Reading the interface of a minibinder for Vibrio flavodoxin

A histidine sits on a helix of Vibrio flavodoxin, offering a ring that can both pack against a partner and form hydrogen bonds. The site around it includes an arginine, a nonpolar patch, several glutamates and a phenylalanine on a loop. Our binder is a helical miniprotein of 86 residues.

Target sequence: MTTLIPQIAQIKNSWLYQQIDVQFPTKESLKGLELYKQAVATREYQVVTELPTIETPFSPDDIFLVDFHRLTVMFALIQASQWQSDFEQEMIVEFLTQIIYSEPCSLYLGFQSGEPVAAAIITKSEQNVLISDVVIKGREPSSTDFIAALLSKLSNEFPANIEILIEK

Starting binder: DIYEELRNFLKEMAEKGNKEAYRILQYLESLYNNPSDKYFELMARILKRRIRRMLKPYKDNPSKRRRFEEIDDFVDYMLRERRRSQ

Predicted structure:
């Protein structure tokens, strides 16, 4: 059937694509966008029906909103680790460091022992919330642990009944 | 003193709503105040690309173009000073 993408995922993708919709984008950021689009085309979506109930070593206190440029650099480096070559990673970093913070998307980082180890994007709409671009650098924490801690940190920022989707 | 002139130029542009000037200002202040940051060279590379992108829209405004060229040169100065200190 079709490659139908949930509307909230379309909102997140459009938000990212607009970050380099400027008069003079760098060729590096354009290549990074191309690489990102290729990756996102194969993503899948799952509605959360139950919150993860595992004990997590990952505390909500180790999760931080990306709200200044140095954190954006850390976020971009973690996201870039999904690509194999140094060239691709540099292009993704160039793309993602163009981000200017704005609604409806927020970037988050998870830290362990003072080092950034996890990243995700949270997108909010009137109907649902999307957890996307979840990347874990290394073996710990698991993505499930990170998502659980992130949802715990943000528990007061959504209506209790809102539908939550995870991009995989 | 040159740092303060460049900082004030960017701050005035940012206060008038120029988001790119605001971002350039953030990078400039971080580099100036934290020469030992482990992300220094990556942030400097990003900053220089942002500055160079600003040169194109101001090709017909020599005063602003010159200011951005001065910021680019100042970033090169900071990179040299950091390497000399290591």
């Amino acid at each position: 059937m079709t490659t139908l993408i949930p509307q909230i995922a379309q909102i997140k993708n459009s938000w990212l694509y607009q970050q380099i919709d400027v008069q003079f984008p760098t060729k590096e950021s354009l290549k990074g966008l191309e690489l990102y689009k290729q990756a996102v085309a194969t993503r899948e979506y799952q509605v959360v029906t139950e919150l993860p109930t595992i004990e997590t070593p990952f505390s909500p206190d180790d999760i931080f909103l990306v709200d200044f440029h140095r954190l954006t650099v850390m976020f971009a480096l973690i996201q870039a680790s999904q690509w194999q070559s140094d060239f691709e990673q540099e292009m993704i970093v160039e793309f993602l460091t163009q981000i200017i913070y704005s609604e409806p998307c927020s970037l988050y980082l998870g830290f362990q022992s003072g080092e950034p180890v996890a990243a995700a994007i949270i997108t909010k709409s009137e109907q649902n919330v999307l957890i996307s671009d979840v990347v874990i650098k290394g073996r710990e924490p698991s993505s499930t642990d990170f998502i659980a801690a992130l949802l715990s940190k943000l528990s007061n920022e959504f209506p209790a009944n809102i539908e939550i989707l995870i991009e995989k | 003193d040159i740092y303060e002139e460049l900082r004030n130029f960017l701050k005035e542009m940012a206060e008038k709503g120029n988001k790119e000037a605001y971002r350039i200002l953030q990078y400039l202040e971080s580099l100036y105040n934290n020469p030992s940051d482990k992300y220094f060279e990556l942030m400097a590379r990003i900053l220089k690309r942002r500055i160079r992108r600003m040169l194109k829209p101001y090709k017909d405004n020599p005063s602003k173009r010159r200011r951005f060229e001065e910021i680019d040169d100042f970033v090169d100065y900071m990179l040299r000073e950091r390497r000399r200190s290591q």

Every structure and every effect on binding described here is computed by a predictive model, with nothing measured.

At the start, Q26, Y27 and S30 on the binder's second helix gather around target H69. In the following loop, binder Y39 lies against target R70, M74 and L77. The third helix runs past target V73, T97 and the acidic E28 and E94 to reach target F24. Each round alters the parent sequence, meaning the best design so far, and a swap is carried forward only if the variant ranks better.

What happens with R50→H, on the binder's third helix?

Prediction: The design ranks worse. Arginine hydrogen-bonds to the backbone of target T97, whereas histidine only grazes T97 and Q98, probably because it lacks the reach. Binder R49 also loses its salt bridge to target E28.

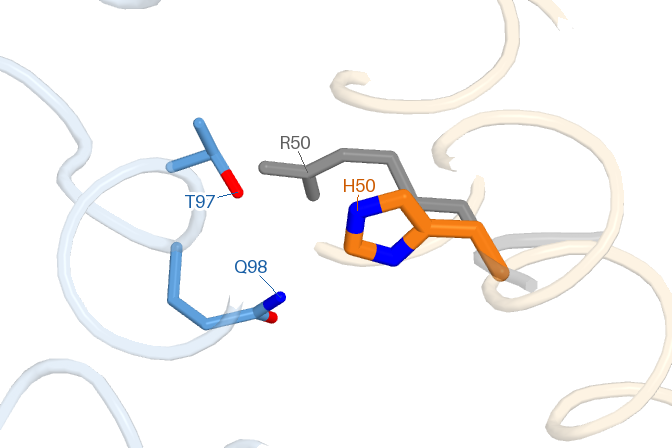
R50→H beside target T97 and Q98, with the old side chain gray, the new one orange and target residues blue. Each close-up shows one of several predicted models, with close polar atoms joined by dashes; the discussion ignores those that don't recur across predictions.

How does K19→D, a charge reversal on the second helix, fare?

Prediction: The modelled interaction gets stronger, and D19 joins the parent sequence. Lysine rests against target I100, while aspartate makes no lasting contact with the target, so the contacts do not explain the gain.

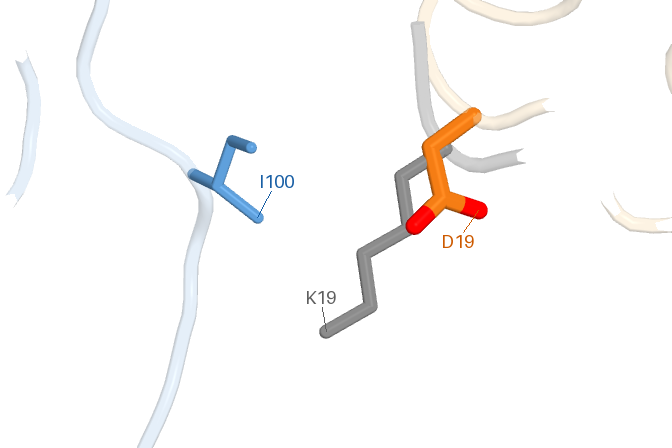
K19→D with target I100.

What about R23→Y/R53→N, replacing arginines on the second and third helices?

Prediction: This pair ranks worse. Binder R23 skims target I100 and Y101, and tyrosine finds no steady partner. Binder R53 lies against target F24 and hydrogen-bonds to Q98, while asparagine meets target T26 instead. Binder Y27 gains contact with target V73. Because the swaps come together, neither can take the blame alone.

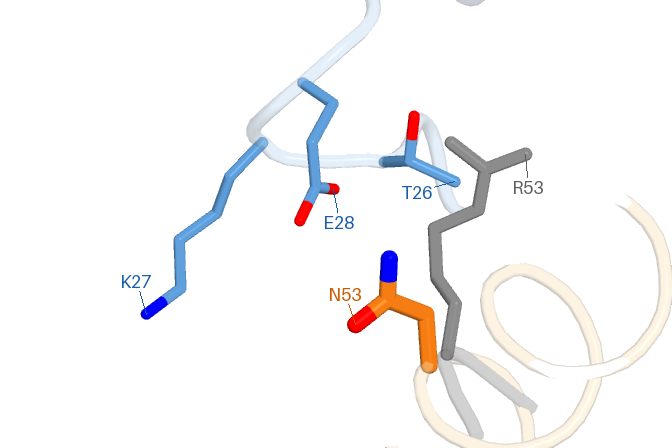
R53→N near target T26, K27 and E28, with the old binder laid onto the new pose.

What does I46→T do in the third helix?

Prediction: The modelled interaction gets much weaker. Isoleucine packs against target T97, which the smaller, more polar threonine hardly reaches, suggesting that nonpolar bulk matters here. Binder D37 gains packing against target R70, but binder R49 loses a salt bridge to target E90.

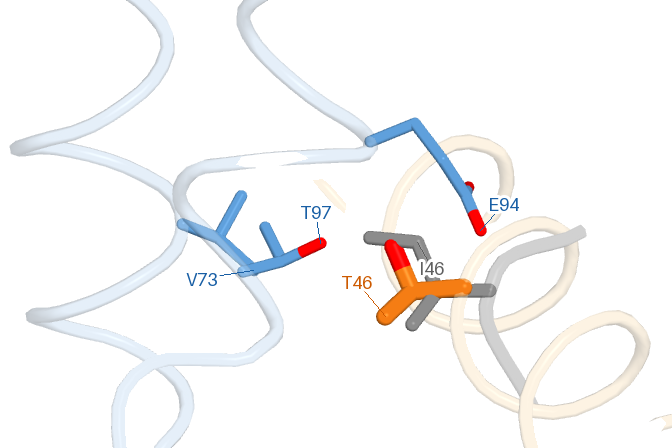
I46→T with target V73, E94 and T97.

Suppose S30→F puts an aromatic ring on the second helix. What follows?

Prediction: It ranks worse. Serine hydrogen-bonds to target H69, and phenylalanine exchanges that bond for packing against target F68, H69 and R70. Binder D37 also settles against R70, while binder Q26 stops packing against H69. A small polar group seems to suit this spot more than a broad ring does.

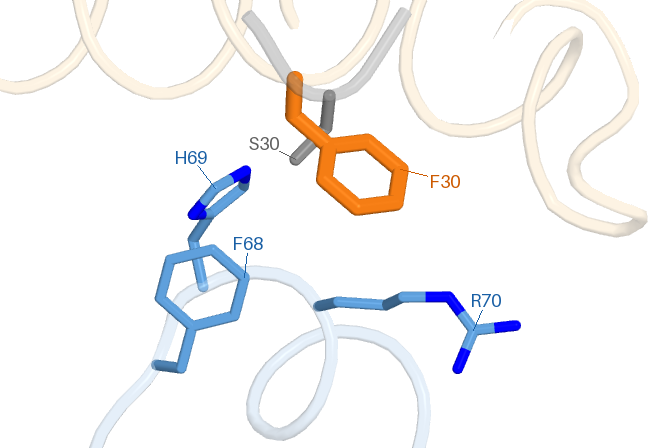
S30→F with target F68, H69 and R70.

How does the third helix take R45→K/P57→E?

Prediction: The modelled interaction weakens. Lysine keeps the salt bridge that R45 makes with target E90 but loses the accompanying packing. Proline sits against target F24, whereas glutamate only brushes Q23 and F24. Either loss could matter, even though binder S30 gains packing against target H69.

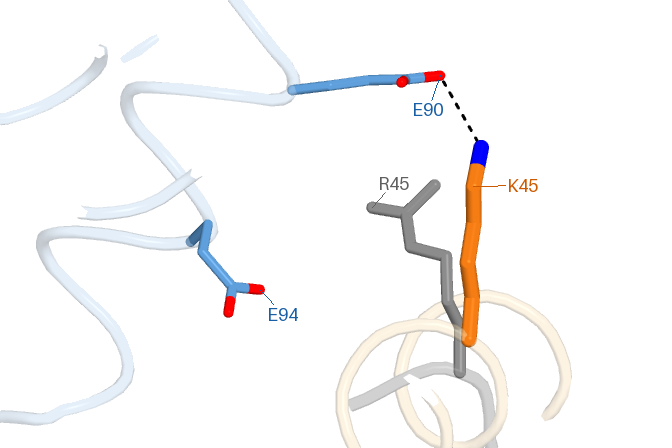
R45→K with target E90 and E94.

Does Q26→E, turning an amide on the second helix into an acid, change anything?

Prediction: The ranking is about the same, so Q26 stays. Both residues lie against target H69 and make a backbone hydrogen bond to it. Their similar shapes and identical backbones plausibly explain the tolerance.

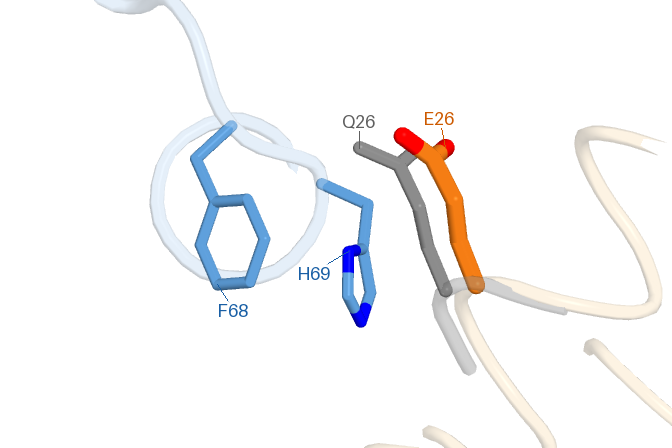
Q26→E with target F68 and H69.

What comes of D1→S/P57→I, at the binder's first residue and on its third helix?

Prediction: The design ranks better, and both swaps enter the parent sequence. Position 1 has no steady target contact before or after. Isoleucine, like proline, packs against target F24. Its branched hydrocarbon may fit that ring more snugly, but this round cannot divide the credit.

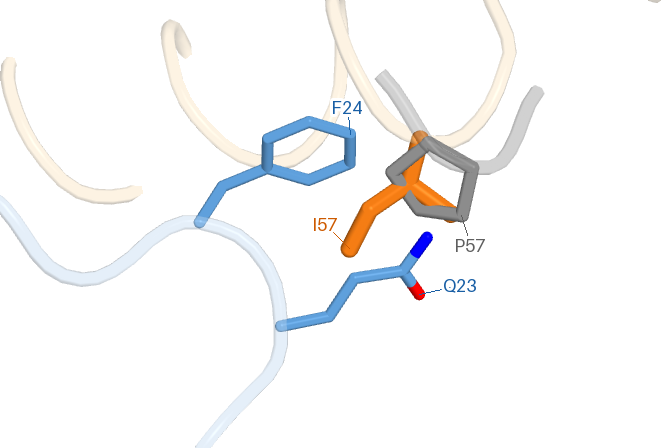
P57→I with target Q23 and F24.

Where does Y27→Q, on the second helix, leave the design?

Prediction: It ranks far worse. Glutamine still touches target H69, as tyrosine does, and binder M43 gains contact there too. However, binder Q26 and S30 lose their hydrogen bonds to H69, and Q26 loses its packing. Tyrosine may hold the histidine where these neighbours can engage it.

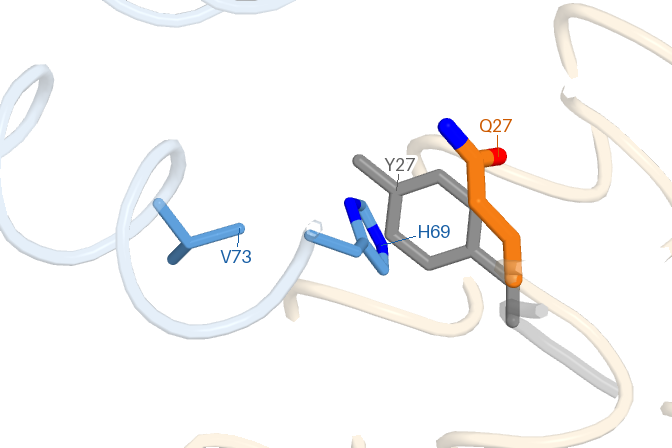
Y27→Q with target H69 and V73.

What does I46→T do now that the parent sequence carries S1 and I57?

Prediction: The modelled interaction gets weaker, though less sharply than before. Packing against target T97 again dwindles to a light touch. New contacts from binder S30 to target H69 and binder Y39 to target V73 evidently do not compensate.

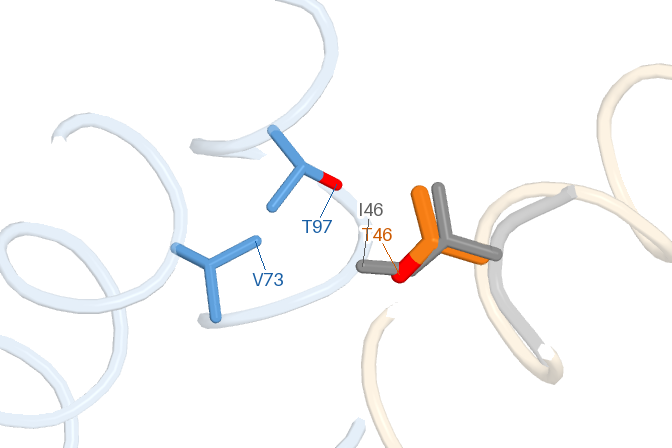
I46→T with target V73 and T97.

What if R53→L makes this third-helix position nonpolar?

Prediction: The variant ranks worse. Leucine preserves the contact with target F24 but cannot make arginine's hydrogen bond to target Q98. Binder R23 picks up a bond to the Q98 backbone instead.

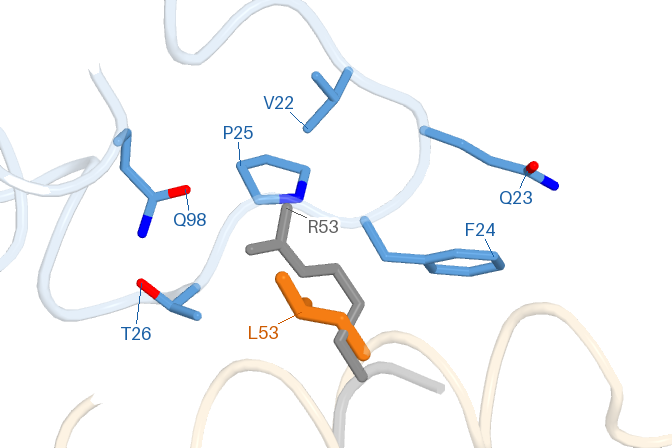
R53→L amid target V22, Q23, F24, P25, T26 and Q98.

And R53→I, with leucine's isomer in the same place?

Prediction: The modelled interaction is essentially unchanged, and R53 stays. Isoleucine also gives up the bond to target Q98 and only skims target F24 and T26, while binder R23 again bonds to the Q98 backbone. Losing arginine's hydrogen bond therefore need not be costly, and the contacts leave the difference between the isomers unexplained.

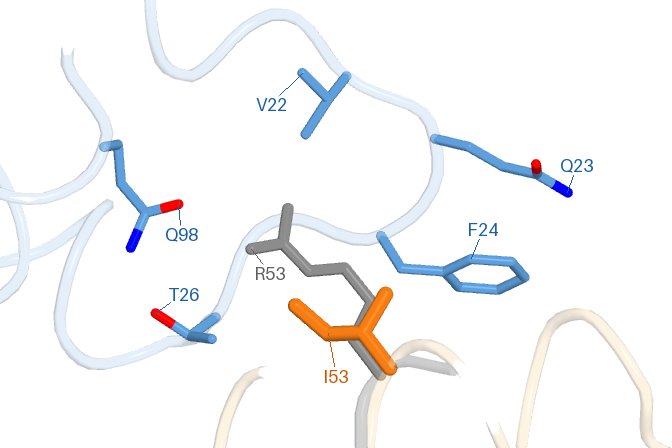
R53→I amid target V22, Q23, F24, T26 and Q98.

How does Y27→H, exchanging one aromatic ring for another, compare?

Prediction: The modelled interaction becomes much weaker. The new ring still meets target H69, but binder Q26 loses its backbone hydrogen bond to that residue. Aromatic character alone appears insufficient.

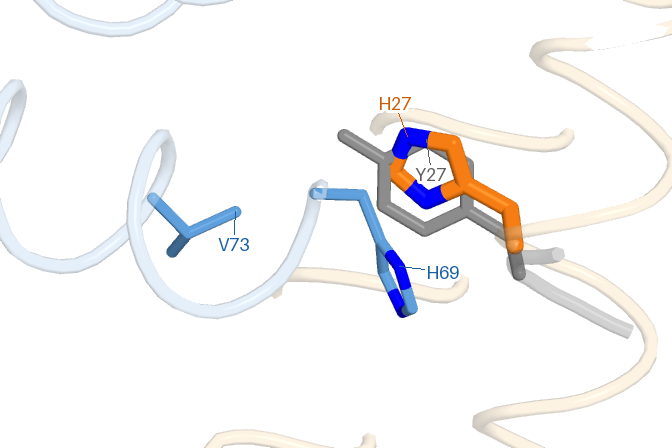
Y27→H with target H69 and V73.

What is the effect of R49→K, which keeps a positive charge on the third helix?

Prediction: It ranks about level, and R49 is retained. Arginine packs against target E28 and E94 and forms salt bridges with E90 and E94. Lysine keeps only the E94 bridge. Binder R45 also loses its bridge to E90, while binder S30 gains packing against target H69. The exact pairing at this acidic patch seems flexible.

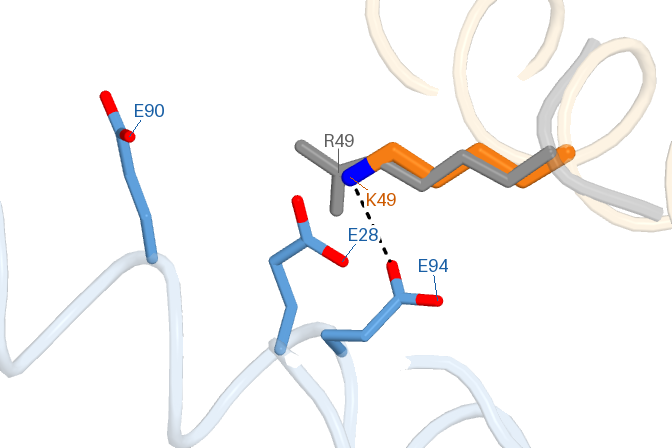
R49→K with target E28, E90 and E94.

What happens when Y27→M brings in a flexible, nonpolar side chain?

Prediction: The design ranks far worse. Methionine maintains contact with target H69, and binder M43 gains contact with target V73. Yet the hydrogen bonds from binder Q26 and S30 to H69 disappear, along with Q26's packing. Hydrophobicity apparently cannot stand in for tyrosine's shape.

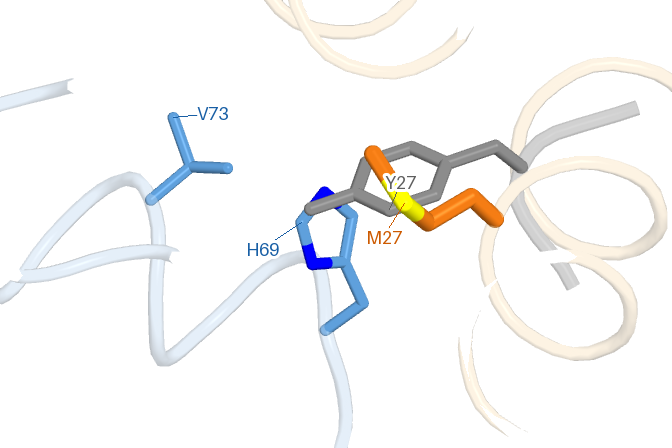
Y27→M with target H69 and V73.

How about the compact, branched side chain of Y27→V?

Prediction: A much weaker modelled interaction results. Valine touches target H69 too, but binder Q26 and S30 again lose their hydrogen bonds to it. Every replacement so far costs the Q26 backbone bond, supporting the idea that tyrosine organizes this patch.

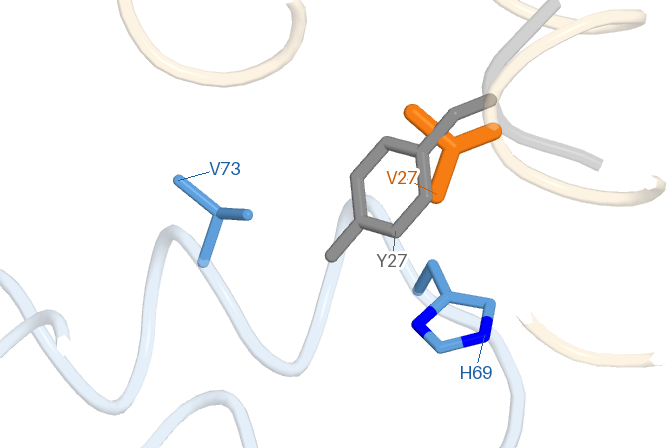
Y27→V with target H69 and V73.

What does L28→Y do, one step along the binder's second helix?

Prediction: It ranks better, and Y28 becomes part of the parent sequence. Neither leucine nor tyrosine makes steady contact with the target. An effect on the binder's own fold is possible, but the contacts offer no explanation.

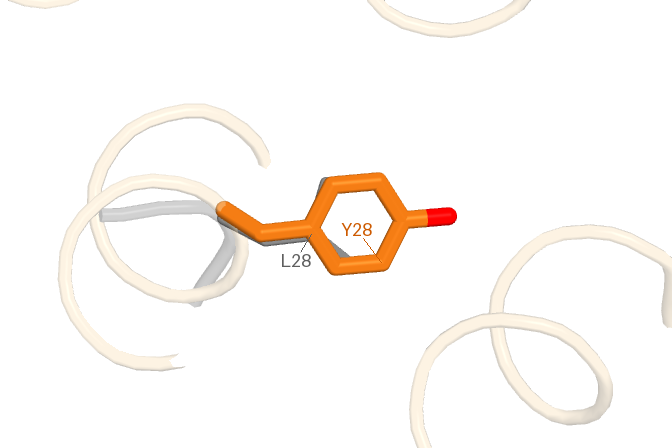
L28→Y, with no target residue close enough to be drawn.

How does this parent sequence respond to Q26→E/Y27→Q?

Prediction: The modelled interaction gets weaker. Binder Q27 stays against target H69, but E26 loses the backbone hydrogen bond and only grazes target F68 and H69. Binder S30 loses its bond as well. Packing appears from binder D37 to target R70 and from binder M43 to target H69 and R70. The earlier single swaps point to Y27→Q as the likelier cause, although they had different parent sequences.

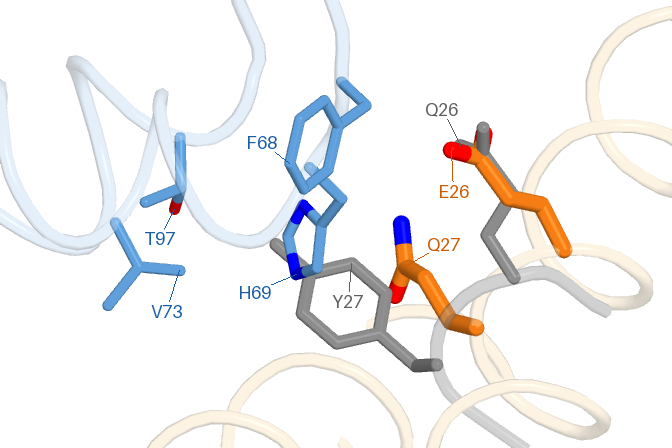
Q26→E/Y27→Q with target F68, H69, V73 and T97.

The best design overall carries D1→S/K19→D/L28→Y/P57→I. It ranks far better than the start, and its interface is predicted with confidence. Of the changed residues, only I57 steadily touches the target.

Final binder: SIYEELRNFLKEMAEKGNDEAYRILQYYESLYNNPSDKYFELMARILKRRIRRMLKIYKDNPSKRRRFEEIDDFVDYMLRERRRSQ

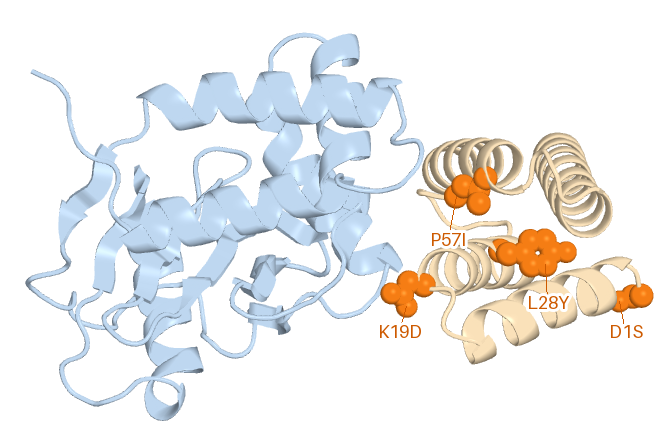
The final complex, with the target pale blue, the binder pale orange and side chains that differ from the start shown as orange spheres.

Around target H69, the predictions favor tyrosine at binder position 27, a small hydrogen-bonding serine at 30, and an intact backbone bond from 26, where glutamine or glutamate serves. At target T97 they favor the nonpolar bulk of binder I46 and the long reach of R50. Binder Y39 and L42 cover the nonpolar patch around target V73 and L77, and binder D37 and K38 pair with target R70 and E115, though no swap tests these positions.

Facing the target's glutamates, arginine and lysine do about equally well at binder position 49. Beside target F24, the favored design has a nonpolar isoleucine at 57 and arginine at 53, where isoleucine is tolerated but leucine ranks worse. Positions without steady target contact deserve attention too, as binder D19 and Y28 show. The predictions argue against replacing Y27, shrinking I46 to threonine, shortening R50 to histidine or putting a bulky ring at 30, and they warn that a swap can keep its own contact while costing its neighbours theirs.